User: How does this 94-residue minibinder sit on its target, a helix-turn-helix domain-containing protein from Clostridia?

Starting design: MSDMEFLFMIADEAKAKLGPKVDVNDLGIETEVGIMIKDDKSLVRKILDFFREKGLDFYAEPADDGVPYSWNAHVNVNGRTYVYHMPVYEPYNQ

Target: MDYMTLKEASEKWGVSIRQINYYCAGGRIPGAVKVATIWLLPKDAEKPVDMRTKQGKEQKNAKDTLC

Backbone model:
């Protein structure tokens, strides 16, 4: 199995490294594995097209989380 | 020790103190370290309190990066600015 890094996936899909890291941590990229501190994604992985994460709370994070 | 090695060391110490919902990611970005937070938004404040306890020169803000519940902690080390990227995530099927 050939693997790519977060940076390589970012270049391939046009998605930020932070967003792909978030997808990996959430388990949204089948076959992605973490080796020590580094995510490795199958080179044939499909770009996630269904963003079922909670995207609607971004603006409230600072005020609600730190209280 | 390099600045990035120092940031990873502090992140690892936060993980050790705060438990398995805190994890450390190498983003492949020379100025950034990921600190991943599973499910529990209250851990953001606990990590920032830990940074204060360690005497880090930092400030934190919500990130405007499209990632839900994401924080930046901007840390000054040796006159250079680095970032902890601190998203709170919910596992989809794990």
């Amino acid at each position: 199995m050939d693997y790519m890094t977060l940076k390589e996936a970012s270049e391939k899909w046009g998605v930020s490294i932070r967003q792909i890291n978030y997808y990996c941590a959430g388990g949204r990229i089948p076959g992605a594995v973490k080796v020590a501190t580094i995510w490795l994604l199958p080179k044939d992985a499909e770009k996630p097209v269904d963003m079922r994460t909670k995207q609607g709370k971004e603006q409230k994070n600072a005020k609600d989380t730190l209280c | 020790m390099s600045d990035m090695e120092f940031l990873f060391m502090i992140a690892d110490e936060a993980k050790a103190k705060l438990g398995p919902k805190v994890d450390v990611n190498d983003l492949g970005i020379e100025t950034e370290v990921g600190i991943m937070i599973k499910d529990d938004k209250s851990l953001v404040r606990k990590i920032l309190d830990f940074f204060r306890e360690k005497g880090l020169d930092f400030y934190a803000e919500p990130a405007d990066d499209g990632v839900p519940y994401s924080w930046n902690a901007h840390v000054n080390v040796n006159g250079r600015t680095y970032v902890y990227h601190m998203p709170v995530y919910e596992p989809y099927n794990q």

Advisor: Binder V24 and D26 use their backbones to hydrogen-bond with target K34 and T37. Binder E32, D65, N72 and H85 gather around target R18, while binder V67, P68 and Y89 rest against target Y22 on the same helix. These structures and all effects on binding are a prediction model's presumably reasonable guesses, not measurements.

User: What does Y92D do in the binder?

Advisor: Predicted binding is about the same, so the starting design remains the current lead. The pose shifts and this loop residue stops leaning on target R28, but it keeps its backbone hydrogen bond to target G26, which needs no particular side chain.

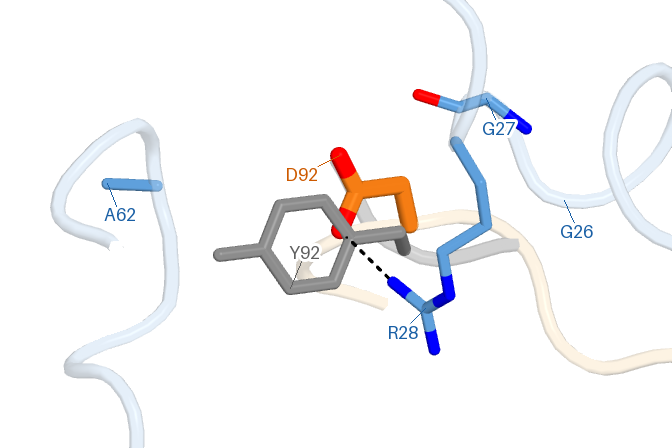
Y92D near target G26, G27 and R28, with the old side chain gray, the new one orange and target residues blue. The close-ups each come from a single predicted structure, whose polar contacts are dashed; the discussion ignores those that don't recur across predictions.

User: And V67I?

Advisor: This mutant comes out ahead in the prediction and becomes the current lead. Valine in this loop touches target R18, Q19 and Y22; isoleucine touches R18 and Y22. Its extra carbon may fill the space better, though the contacts alone don't explain the gain.

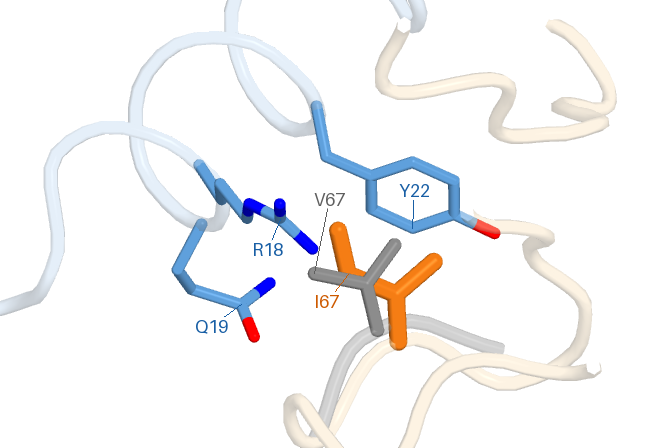
V67I beside target R18, Q19 and Y22.

User: What about P87N?

Advisor: Predicted affinity is lower. Asparagine in strand 5 lies against target Y22, which proline only grazes, but binder M36 changes partners and binder H85 loses a hydrogen bond it makes to target R18 in the current lead. Proline's rigidity may help organize this region.

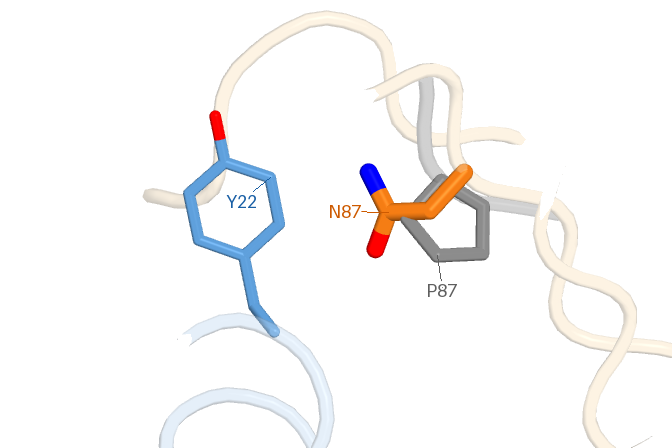
P87N next to target Y22.

User: How does P68Y fare?

Advisor: It is inferior by the score. The loop proline sits against target Y22, whereas tyrosine hardly reaches it in a shifted pose, and the hold on target R18 loosens. Proline's compact ring probably suits the aromatic surface better.

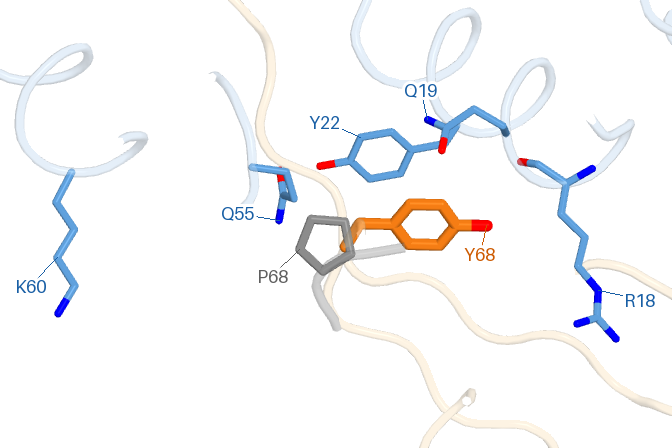
P68Y with target R18, Q19 and Y22.

User: What happens with N72W?

Advisor: Predicted binding is weaker. Asparagine in strand 4 hydrogen-bonds to target R18, while tryptophan merely brushes it. The pose shifts, and binder D65 and H85 lose their polar links to that arginine, suggesting the ring is too bulky here.

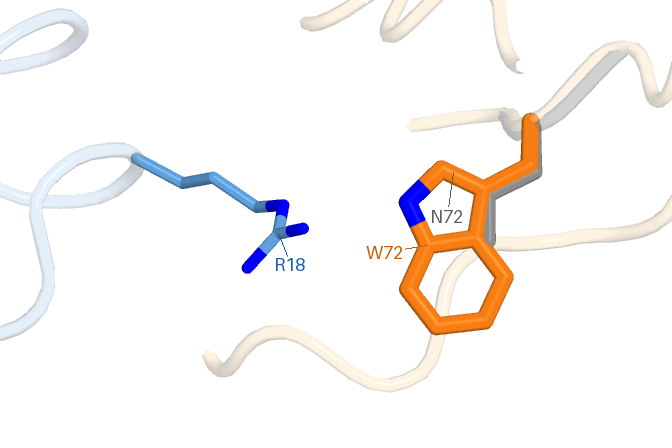
N72W beside target R18.

User: And D65E?

Advisor: The prediction is essentially level, so D65 stays. The loop aspartate forms a salt bridge with target R18; glutamate, in a shifted pose, only skims target Q59 and K63. Binder N72 and H85 also lose their hydrogen bonds to the arginine, so the contacts don't explain the tie.

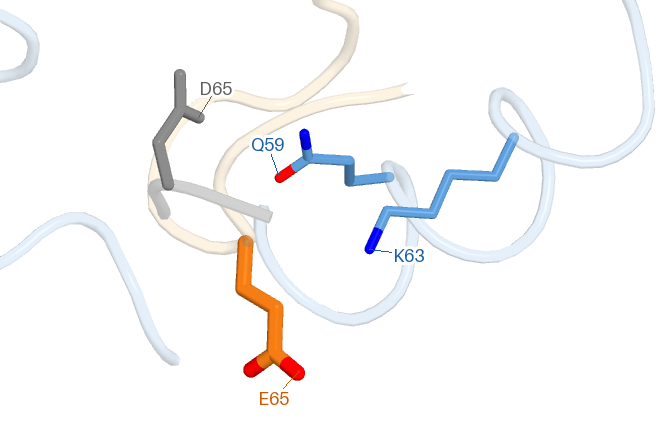
D65E near target Q59 and K63.

User: What does N72E give?

Advisor: Predicted affinity hardly changes, and the mutation is not kept. A salt bridge replaces the hydrogen bond to target R18, while binder H85 loses its own hydrogen bond there. The two effects may cancel.

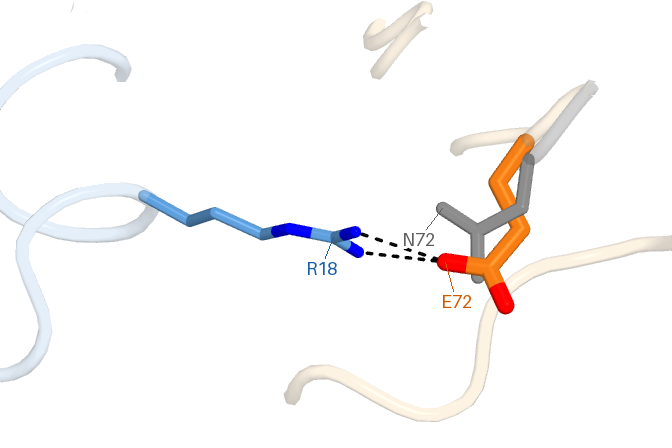
N72E next to target R18.

User: How about I29W?

Advisor: It is computed to be unfavorable. Either residue in this loop touches target I17, so the contacts offer no clear cause. A broad, flat ring may fit that aliphatic side chain less well than isoleucine does.

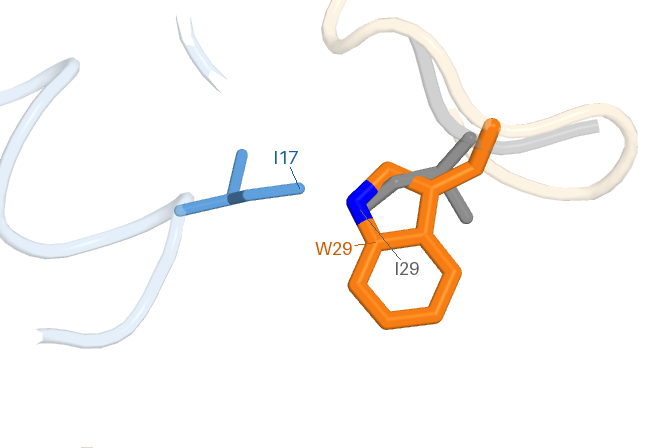
I29W beside target I17.

User: And D23E?

Advisor: The mutant ties by the score, leaving the current lead as it is. Both acids form a salt bridge from strand 1 to target K34, whose flexible side chain can presumably accommodate either length.

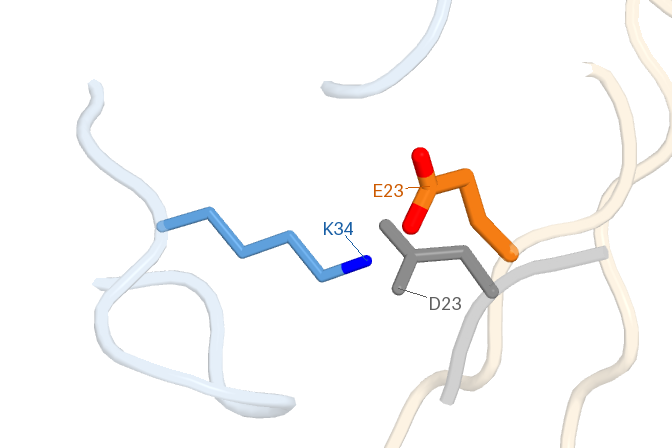
D23E with target K34.

User: What comes of E32S?

Advisor: It comes out behind in the prediction. Glutamate in strand 2 pairs with the charge of target R18, but the short, neutral serine finds no lasting partner. The pose shifts and binder W71 meets target L66, apparently too little to replace the salt bridge.

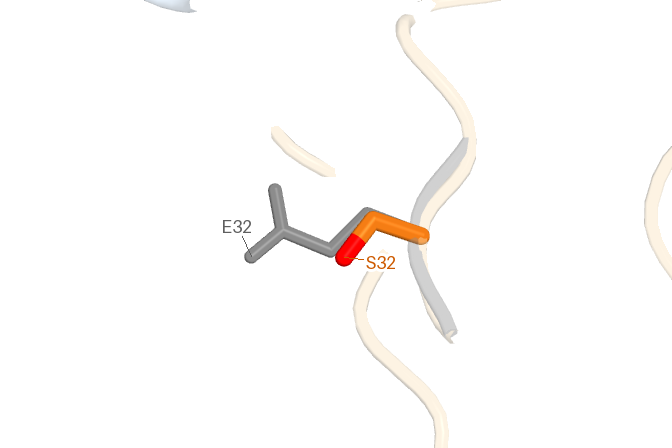
E32S, with no target residue close enough to be drawn.

User: What about H85W?

Advisor: Predicted binding is stronger, and H85W joins V67I in the current lead. Histidine in strand 5 touches and hydrogen-bonds to target R18; tryptophan gives up that bond but spans target R18 and N21. As the pose shifts, binder V24 reaches target T37, binder M36 leaves target N21, and binder N25 switches a hydrogen bond from target K34 to W39. Broader coverage of the helix plausibly drives the gain.

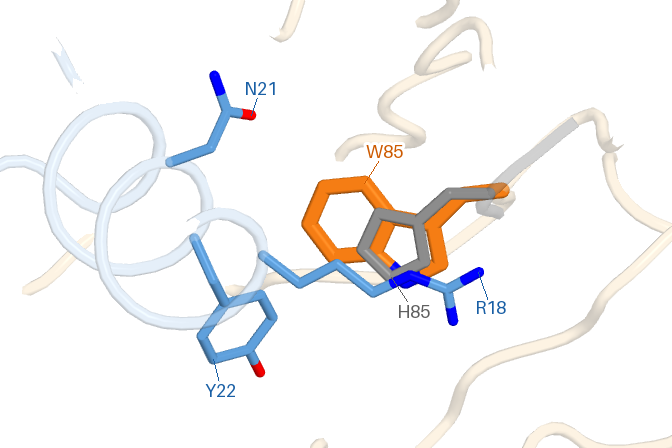
H85W with target R18, N21 and Y22.

User: And D12E?

Advisor: Predicted affinity is similar, so D12 remains. Aspartate in helix 1 has no persistent target contact, and glutamate just grazes target T37, probably too peripheral to matter.

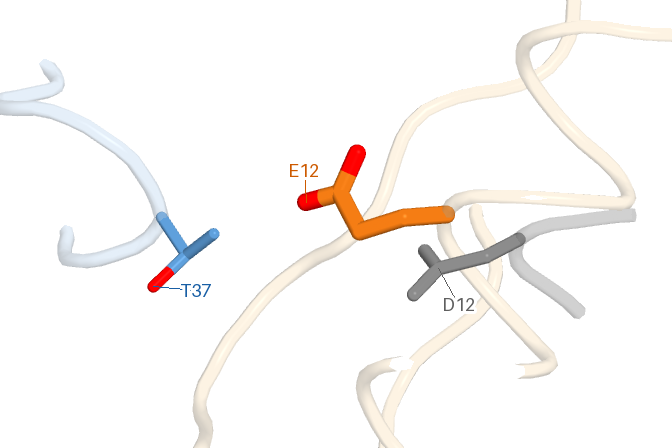
D12E near target T37.

User: How does D26A do?

Advisor: Predicted binding is far weaker. Alanine keeps this loop's backbone hydrogen bond and contact with target T37 but loses target I38, and binder N25 swings from target W39 back to K34. Aspartate may both cover I38 and shape the loop, though the contact changes are modest for so large a drop.

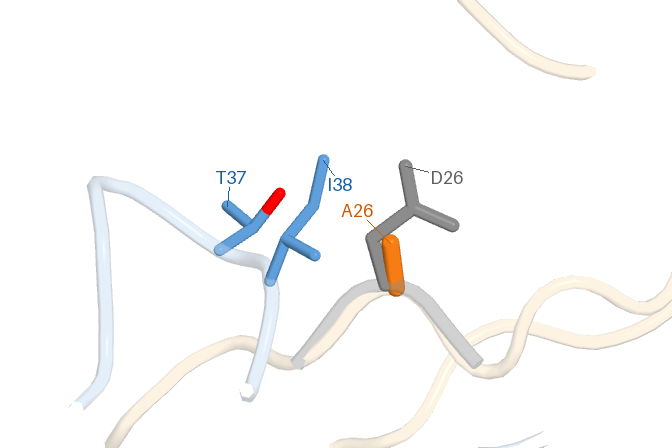
D26A beside target T37 and I38.

User: What about N25D/N72D?

Advisor: The pair is superior by the score, and both enter the current lead. In strand 1, D25 keeps asparagine's hydrogen bonds to target N21 and W39 and adds a salt bridge to target K34. D72 trades a hydrogen bond for a salt bridge with target R18. Binder W85 also reaches target Y22, while binder V24 leaves target T37. Matching the positive charges likely helps, but neither mutation can be credited alone.

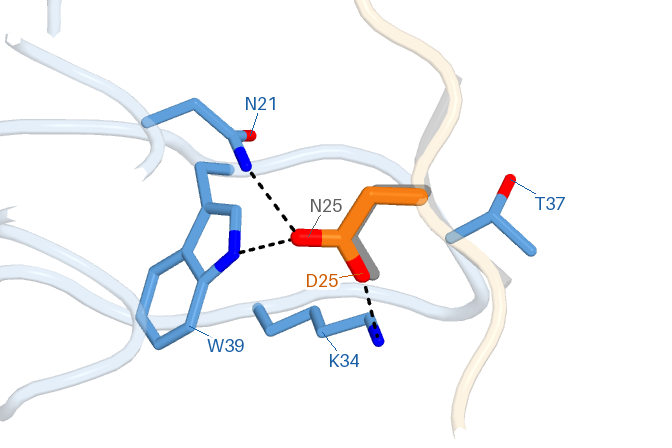
N25D among target N21, K34, T37 and W39.

User: And P87I?

Advisor: Predicted affinity is lower. Proline now rests on target Y22, as does isoleucine, but the pose shifts: binder W85 loses target Y22 and binder Y89 loses target G26, although binder I67 gains target R18. Together with P87N, this suggests proline's shape matters more than polarity here.

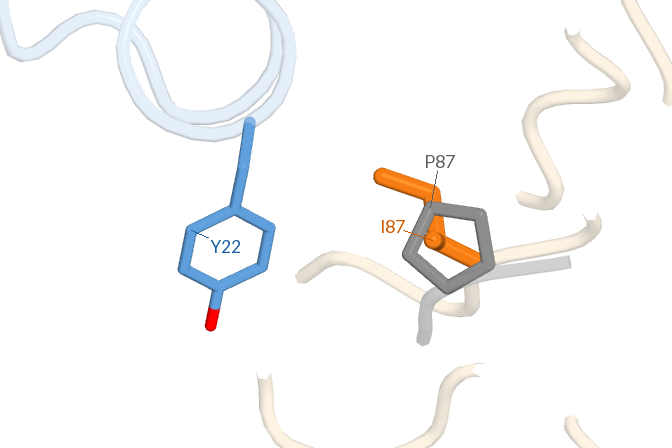
P87I next to target Y22.

User: What does I67Q do?

Advisor: This mutant falls behind in the prediction. Isoleucine now lies against target Q19 and Y22. Glutamine hydrogen-bonds to the former and still touches the latter, but the pose shifts and binder W85 loses target Y22. The site seems to prefer a branched, nonpolar side chain.

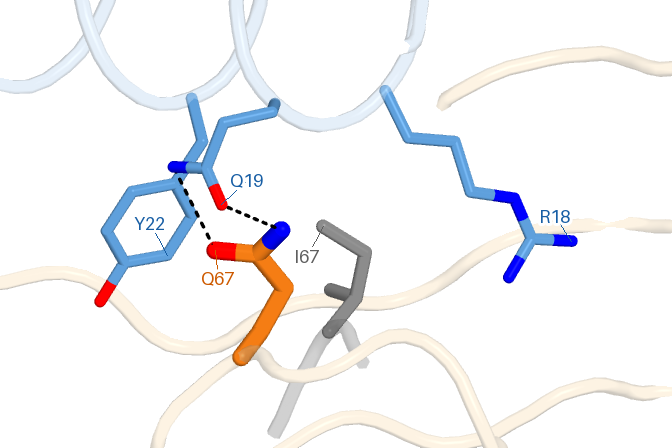
I67Q with target R18, Q19 and Y22.

User: Which design is best overall?

Advisor: The one carrying N25D/V67I/N72D/H85W. Its predicted binding is far stronger than the starting design's, and its interface is modelled with confidence.

Final design: MSDMEFLFMIADEAKAKLGPKVDVDDLGIETEVGIMIKDDKSLVRKILDFFREKGLDFYAEPADDGIPYSWDAHVNVNGRTYVYWMPVYEPYNQ

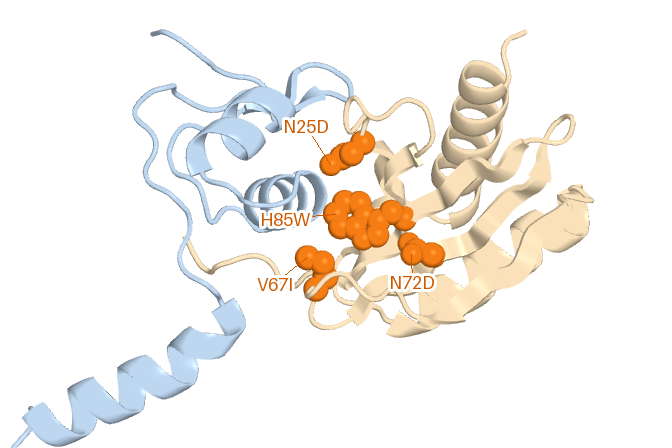
The final complex, with the target pale blue, the binder pale orange and side chains that differ from the start as orange spheres.

User: So what does this target want from a binder?

Advisor: The predictions favor acids facing its positive charges: binder E32, D65 and D72 around target R18, and binder D23 and D25 beside target K34. These are not equally sensitive, since losing the salt bridge at position 32 accompanies a drop while losing it at 65 does not. They also favor keeping binder D26 against target T37 and I38, where alanine gives the largest predicted loss.

Along the target helix, they favor a broad aromatic at binder position 85 across target R18, N21 and Y22, with isoleucine at 67 and prolines at 68 and 87 around that tyrosine. Binder Y89 also covers this patch, though no mutant tests it.

They disfavor bulky aromatics at binder positions 29, 68 and 72, a polar amide at 67, replacing the proline at 87, and trimming the acids at 26 or 32 to small neutral residues.